Interviewer: The site on this phage tail assembly protein from an unclassified Streptomyces poses a chemical problem. Leucines, a methionine and aromatic rings lie among polar and charged side chains, so a partner must cover greasy surface without stranding groups that prefer water. We begin with an 85-residue minibinder.

Target: MASYSLDDIRTAAEARYGSTDIDLGAETVRLLNPLRLPKERRDQLAKLQDRMSAEDADQELLLSEAIRLVAERPTSADALLEAVSGDLALLAEIFDAYGRSTQLGEASASAA

Starting binder: SDDELIDELFDELYDRLRPLVPDELEDELEEALDEIYRQFRRFVRRNFPEEDEESRRNIRIYRAAYAFMALLAVDRILLEDLENQ

Backbone model:
Amino acid sequence: MASYSLDDIRTAAEARYGSTDIDLGAETVRLLNPLRLPKERRDQLAKLQDRMSAEDADQELLLSEAIRLVAERPTSADALLEAVSGDLALLAEIFDAYGRSTQLGEASASAA
Amino acid sequence: SDDELIDELFDELYDRLRPLVPDELEDELEEALDEIYRQFRRFVRRNFPEEDEESRRNIRIYRAAYAFMALLAVDRILLEDLENQ
Repeated sequence: MASYSLDDIRTAAEARYGSTDIDLGAETVRLLNPLRLPKERRDQLAKLQDRMSAEDADQELLLSEAIRLVAERPTSADALLEAVSGDLALLAEIFDAYGRSTQLGEASASAA
Repeated sequence: SDDELIDELFDELYDRLRPLVPDELEDELEEALDEIYRQFRRFVRRNFPEEDEESRRNIRIYRAAYAFMALLAVDRILLEDLENQ
């Protein structure tokens, strides 16, 4: 039989489950894999993704909001985003770390 | 060119995401990635218009943010498929 059970699909997605801990010194910010979020927050991420499609969308702001939505504690995400303070390179590094821990971009040896 | 780099990065992303989706949902995956590809190109044009080495470096790094958006789309595709069965 070539069907997938719900458990098989969940297991494949869970292989990418990993929280990402970012140390700010005074506190550690934990970002959760989207599959560990309550449905309400997942729904908010879906709406955010739809908003990203607008020609005039502030994509930097929306990507920052995505970090707030995946944070285990939204108030700790505020500290992280304040430290980023509009620095696109820092924002990108957060997503790079997050992508590695979710196994989407499996640790291929970084040459640089 | 930046367009060629973005194409290359999205080909790699597709290869990584394709195994997560059943064959009958391949069209849904392609449609979702196509939309996110257009979002990424728009982001790059707005924020890194110089088409220099710094621009290409930022494109490689920001791939992670749009890969995250692609993973959200895959999750949505899989959940909707389960609900229809």

Designer: However plausible they look, the structures and binding effects here are all computed, not measured. Each step mutates the incumbent, the best design so far, and is compared with it. Mutations are always in the binder.

Interviewer: What happens with leucine 13 to tryptophan, tyrosine 62 to valine and alanine 65 to tyrosine?

Designer: Predicted binding is greatly reduced, with no reliable placement on the target. The binder's third helix nestles Ala65 against target Leu63 and Phe95, where a ring may not fit. Valine also cannot reproduce Tyr62's side-chain hydrogen bond to the backbone of target Leu88. Leu13 only grazes the target.

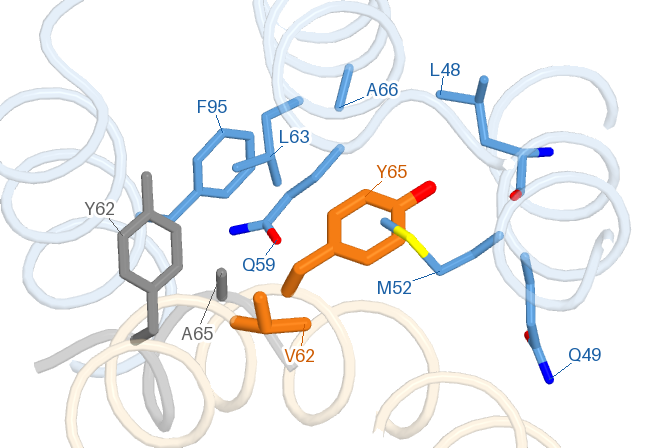
Alanine 65 to tyrosine and tyrosine 62 to valine near target Gln59, Leu63 and Phe95, with old side chains gray, new ones orange and target residues blue. Dashes in these pictures mark polar contacts in a single prediction; the description keeps to bonds found in a majority of the models.

Interviewer: And arginine 16 to histidine, with phenylalanine 48 to histidine?

Designer: That scores below the incumbent. Binder Arg16, on the first helix, hydrogen-bonds to the backbone of target Leu104, which shorter histidine may not reach. Binder Phe48, in a loop, merely brushes target Leu88. The variant's pose is too uncertain to check either change.

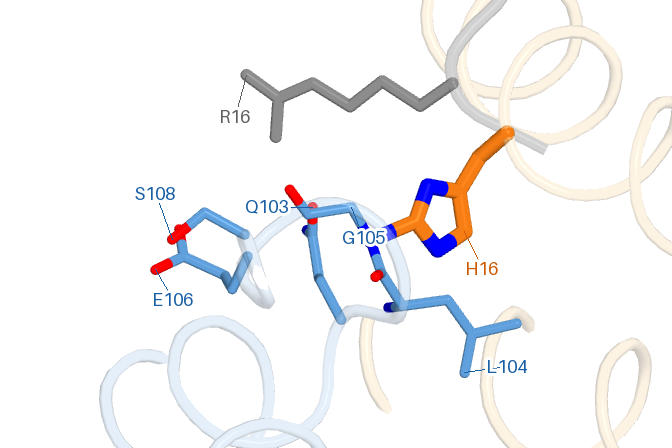
Arginine 16 to histidine beside target Gln103, Leu104 and Gly105.

Interviewer: What about leucine 13 to tyrosine and asparagine 47 to arginine?

Designer: It is a far poorer predicted binder, without a dependable pose. Binder Asn47, on the second helix, rests against target Leu88, an awkward neighbour for a charge. Both aromatics tried at 13 might crowd the binder's own helices, though neither appears alone.

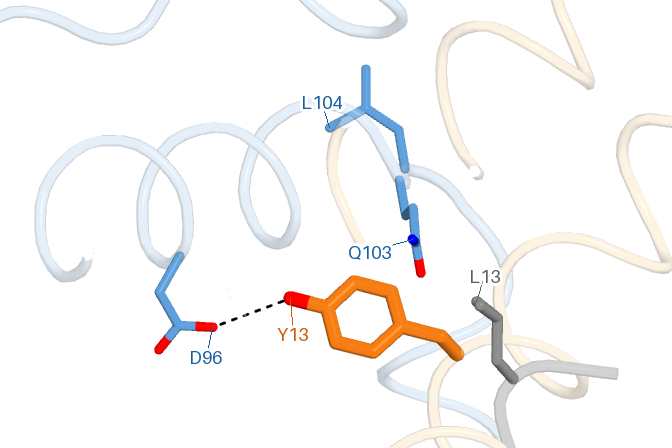
Leucine 13 to tyrosine near target Asp96, Gln103 and Leu104.

Interviewer: How do alanine 70 to threonine and leucine 72 to aspartate fare?

Designer: They are expected to reduce affinity sharply. Binder Ala70 has no lasting target contact, but Leu72 lies against target Pro34 and Leu45. No convincing complex emerges, and I suspect the cost of stripping water from a carboxylate on that nonpolar patch.

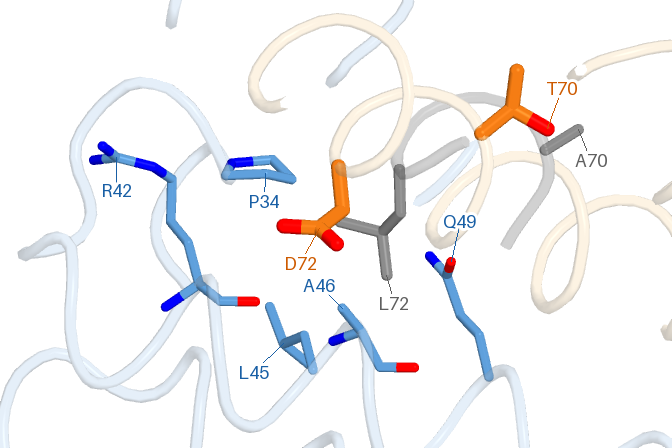
Leucine 72 to aspartate and alanine 70 to threonine, with target Pro34, Leu45 and Gln49.

Interviewer: Take arginine 16 to tyrosine, leucine 72 to proline and leucine 82 to phenylalanine.

Designer: The trio underperforms badly in silico and finds no settled position. Proline lacks the backbone NH that a helix needs, so it could bend the binder's third helix while removing Leu72's contacts. Arg16's hydrogen bond is also at risk.

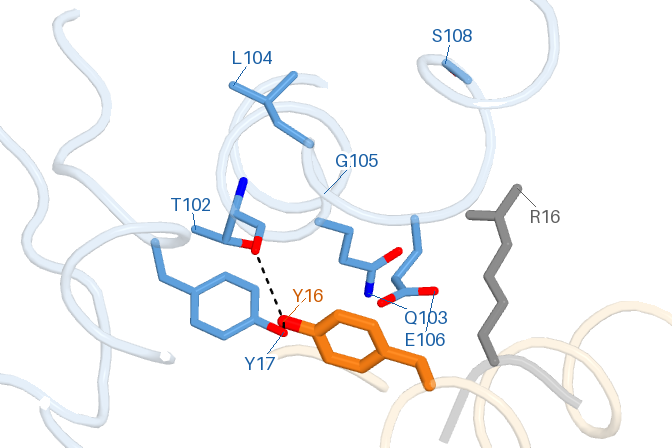
Arginine 16 to tyrosine near target Tyr17, Gln103 and Leu104.

Interviewer: Suppose leucine 82 to phenylalanine comes with arginine 57 to phenylalanine?

Designer: Predicted binding is reduced, and the pose is uncertain. Binder Leu82, near the chain's end, meets target Leu6, where a rigid ring may fit less well. Arg57 has no regular target partner, so contacts cannot explain its part.

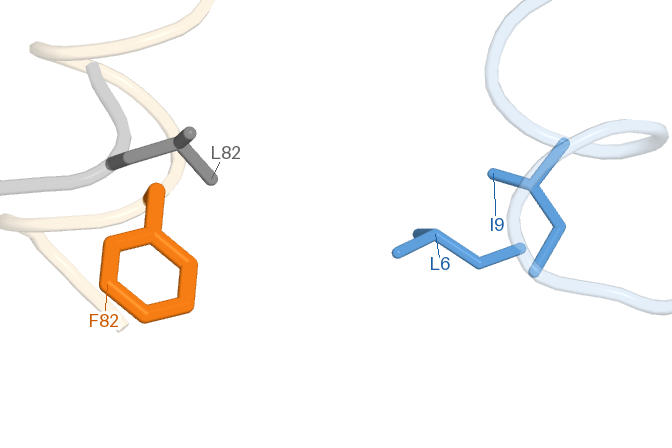
Leucine 82 to phenylalanine beside target Leu6 and Ile9.

Interviewer: What comes of tyrosine 66 to histidine and leucine 71 to alanine?

Designer: The pair scores below the incumbent, with no trustworthy pose. Binder Tyr66 covers target Met52 and Leu63 and hydrogen-bonds to Gln59, and histidine probably lacks the reach for both jobs. Alanine trims binder Leu71, which only skims target Leu104.

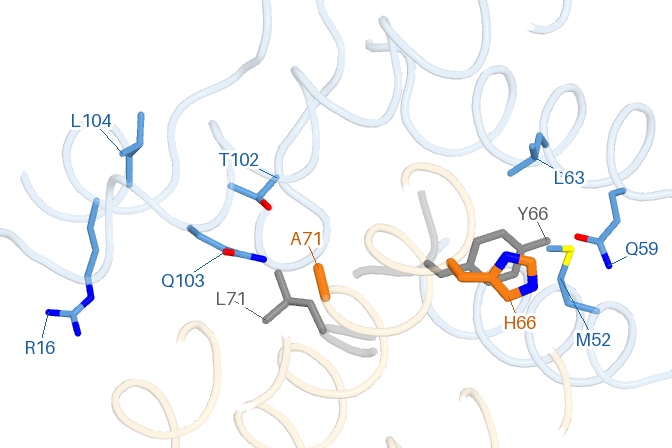
Tyrosine 66 to histidine and leucine 71 to alanine, with target Met52, Gln59, Leu63 and Leu104.

Interviewer: And glutamate 35 to tyrosine with phenylalanine 68 to leucine?

Designer: Predicted binding is heavily reduced. Binder Phe68 sits among target Val70, Phe95 and Tyr98, and leucine, though greasy, has no flat ring to fill that space. Binder Glu35's hydrogen bond to target Ser53 may go too, but the variant cannot be placed reliably.

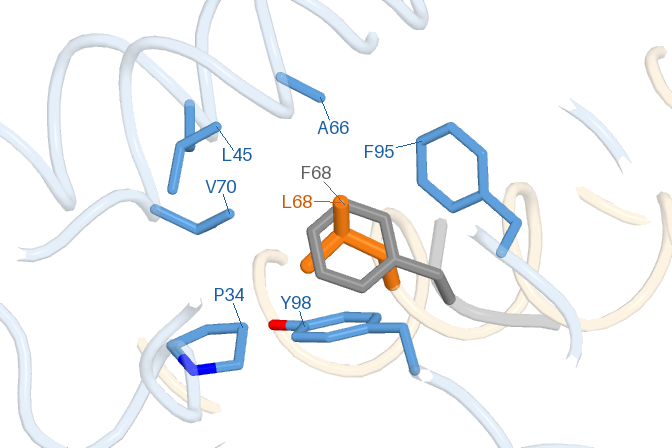
Phenylalanine 68 to leucine among target Val70, Phe95 and Tyr98.

Interviewer: How about glutamate 35 to arginine and aspartate 75 to asparagine?

Designer: This is a poorer predicted binder, again with doubtful geometry. Arginine reverses the charge facing target Ser53, while asparagine neutralizes binder Asp75 beside target Leu35 but stays polar. These contacts don't identify the cause.

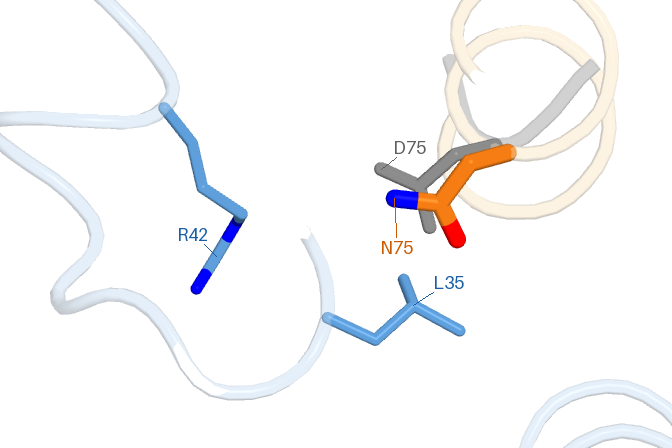
Aspartate 75 to asparagine near target Leu35 and Arg42, with the variant laid onto the earlier design's pose.

Interviewer: Consider leucine 20 to phenylalanine, tyrosine 62 to histidine and methionine 69 to glutamine.

Designer: Together they underperform in silico, yielding no firm pose. Binder Leu20 touches target Arg16, and binder Met69 lies against target Gln49. Histidine may cover target Leu88 and Ala92 less well than Tyr62 does, but the three effects are entangled.

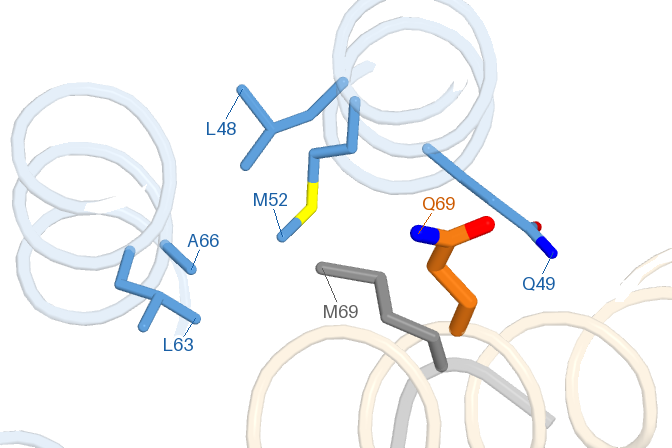
Methionine 69 to glutamine near target Gln49, Met52 and Leu63.

Interviewer: What of phenylalanine 48 to tyrosine and alanine 73 to glycine?

Designer: They are expected to reduce affinity, so the starting design remains the incumbent. The original residues make only glancing contact, with target Leu88 and Gln49 respectively. Glycine might loosen the helix, but the variant's placement is unclear and contacts explain little.

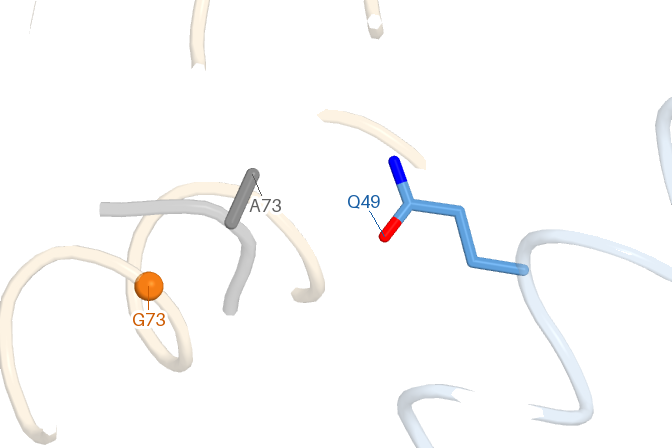
Alanine 73 to glycine beside target Gln49.

Interviewer: Now leucine 20 to histidine with methionine 69 to glutamine?

Designer: Predicted binding is improved, and this becomes the incumbent. The binder shifts, and position 20 trades target Arg16 for Gln103, whose backbone accepts a hydrogen bond that leucine's side chain could never offer. Binder Gln69 keeps its backbone bond to target Gln49 and now lies against Met52. It also featured in a losing combination, so context seems to matter.

Elsewhere, binder Arg46 gains a salt bridge to target Glu55, and binder Ile61 reaches target Leu88. In exchange, binder Glu35 and Gln39 lose their hydrogen bonds to target Ser53, Leu17 leaves target Leu104, and binder Arg16 approaches the like charge of target Arg100.

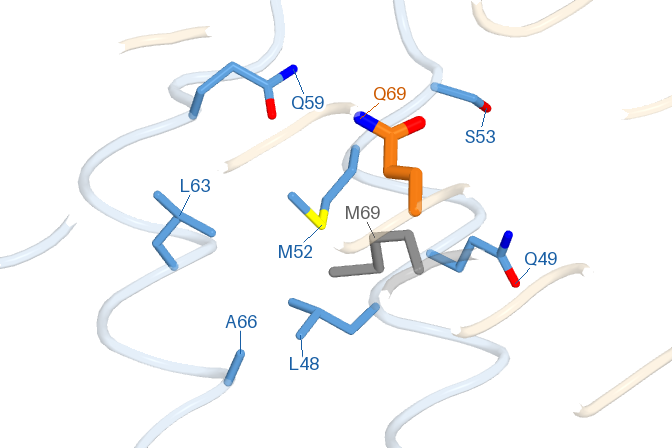
Methionine 69 to glutamine among target Gln49, Met52 and Gln59.

Interviewer: From there, what do histidine 20 to glutamine and alanine 64 to glycine do?

Designer: They score below the new incumbent. Binder Gln20 still finds hydrogen bonds, now to the backbone of target Leu104 and Gly105. But glycine removes the methyl resting on target Ala92, while binder Ala65 loses target Gln59 and binder Arg76 loses its bond to target Gln49. A looser third helix may outweigh the new bonds.

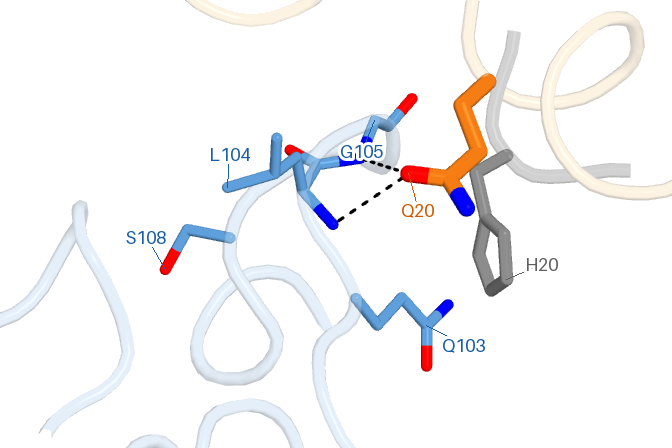
Histidine 20 to glutamine beside target Gln103, Leu104 and Gly105.

Interviewer: And arginine 63 to alanine with leucine 72 to tyrosine?

Designer: Predicted binding is severely reduced, with no credible pose. Alanine cannot keep binder Arg63's salt bridge to target Asp96. Tyrosine may also be too bulky where Leu72 now fits against target Leu45 and Gln49.

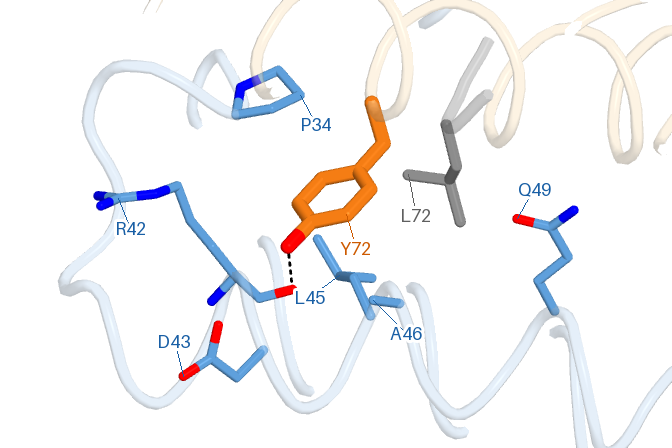
Leucine 72 to tyrosine near target Pro34, Leu45 and Gln49.

Interviewer: What follows from leucine 17 to alanine and phenylalanine 68 to tyrosine?

Designer: A much poorer predicted binder, whose position is unresolved. Binder Phe68 is now surrounded by target Met52, Leu63, Ala66, Phe95 and Tyr98, where an added hydroxyl may find neither room nor a partner. Shortening binder Leu17 probably gives up contact with target Gln103 too.

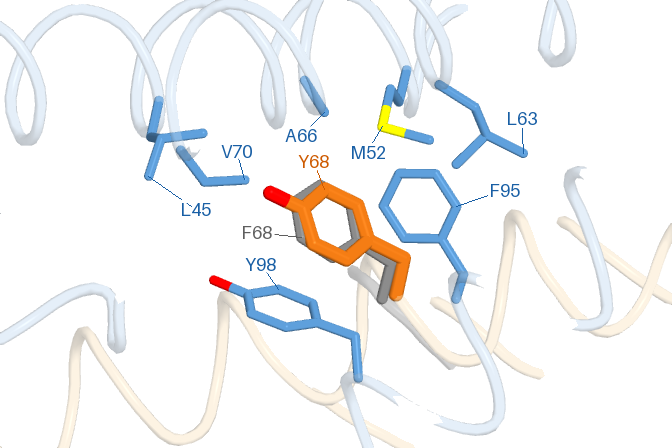
Phenylalanine 68 to tyrosine among target Met52, Leu63, Phe95 and Tyr98.

Interviewer: How do alanine 67 to glycine and aspartate 75 to threonine compare?

Designer: They strongly outperform the incumbent in silico, and both are kept. Binder position 67 has no persistent target contact before or after, and Thr75 touches target Pro34 just as Asp75 does, so the contact pattern doesn't explain the gain. Threonine sheds a charge and offers a methyl to a nonpolar neighbour, which may help. The earlier asparagine variant loses despite also shedding that charge, and glycine's share is unknown.

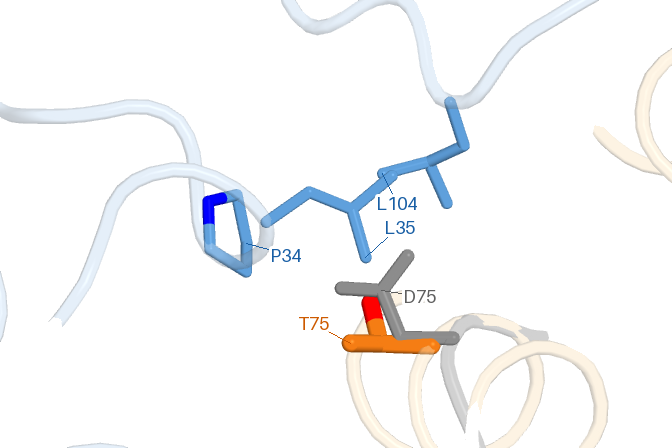
Aspartate 75 to threonine near target Pro34, Leu35 and Leu104.

Interviewer: What about tyrosine 62 to phenylalanine, leucine 72 to valine and arginine 76 to glutamate?

Designer: These are expected to reduce affinity greatly. Binder Phe62 and Val72 keep their predecessors' target neighbours. Glu76, however, forfeits arginine's hydrogen bond to target Gln49 and its salt bridge to Asp50, whose charge it now shares. That is the likeliest cause, though binder Phe68 also trades target Leu63 for Leu45, and Gln69 loses a hydrogen bond to target Gln59.

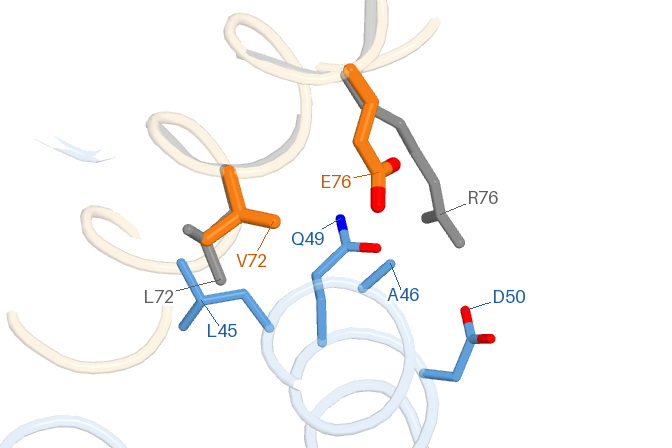
Arginine 76 to glutamate and leucine 72 to valine, with target Leu45, Gln49 and Asp50.

Interviewer: And arginine 16 to valine with phenylalanine 68 to methionine?

Designer: The variant scores far below the incumbent and has no believable pose. Valine removes a positive charge beside target Arg100, but any relief is not enough. Flexible methionine, like leucine and tyrosine, may fit the hydrophobic pocket less well than phenylalanine.

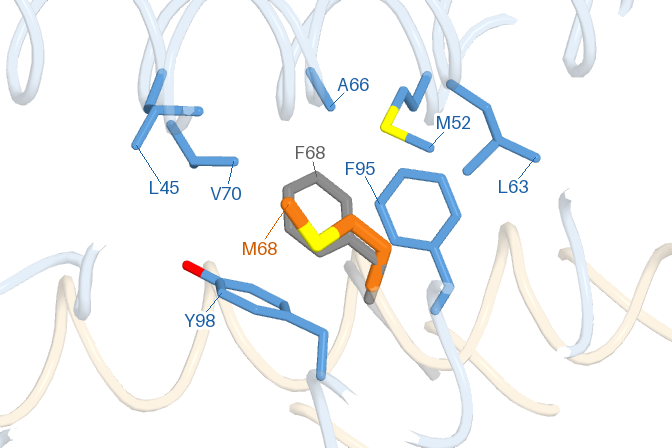
Phenylalanine 68 to methionine among target Met52, Leu63, Phe95 and Tyr98.

Interviewer: What happens with glutamate 24 to arginine, arginine 46 to lysine and alanine 73 to serine?

Designer: Predicted binding is improved, and all three carry forward. Binder Ser73 turns a faint contact with target Gln49 into a hydrogen bond, a plausible source of the gain. Lys46 stays against target Glu55 without the salt bridge, and loop position 24 remains clear of the interface. Binder Leu79 gains target Arg42. Binder Phe68 again trades target Leu63 for Leu45 and Gln69 loses its bond to target Gln59, so those shifts alone need not be harmful.

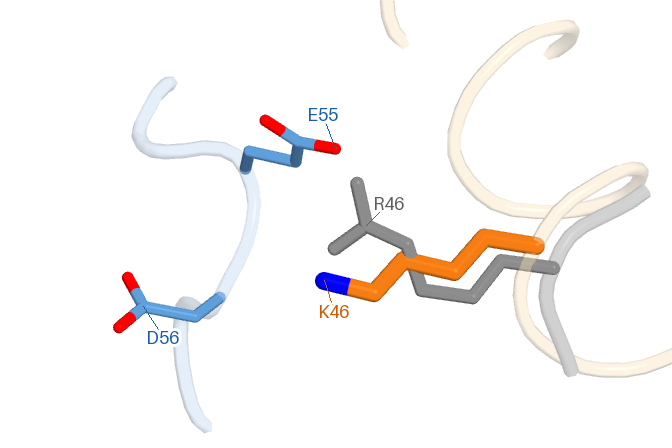
Arginine 46 to lysine beside target Glu55 and Asp56.

Interviewer: Which design is best overall?

Designer: That one, which scores far above the start and has a confidently modelled interface. It carries His20, Arg24, Lys46, Gly67, Gln69, Ser73 and Thr75.

Final binder: SDDELIDELFDELYDRLRPHVPDRLEDELEEALDEIYRQFRRFVRKNFPEEDEESRRNIRIYRAAYGFQALLSVTRILLEDLENQ

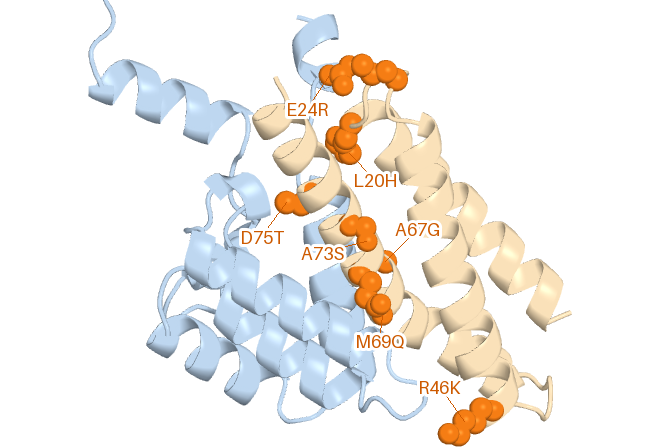
The whole final complex, with the target pale blue, the binder pale orange and side chains that differ from the start as orange spheres.

Interviewer: So what does this target want from a binder?

Designer: The predictions favor a largely hydrophobic third helix with polar partners alongside. Binder Phe68 fills the pocket around target Met52, Phe95 and Tyr98, and Leu72 covers target Leu45. Small alanines at 64 and 65 allow close approach, while tyrosines at 62 and 66 meet target Gln59. Binder Leu71, Val74 and Leu78 gather around target Leu104, and uncharged Thr75 suits target Pro34 and Leu35.

On the polar side, they favor binder Arg63 opposite target Asp96, hydrogen bonds from Ser73 and Arg76 to target Gln49, and binder His20 bonding to the backbone of the target's Gln103–Leu104 loop. They argue against replacing the binder's Phe68 or Leu72, adding bulk at 13 or 65, or putting an acid at 76. Every mutation comes with others, so these preferences remain inferences from combinations.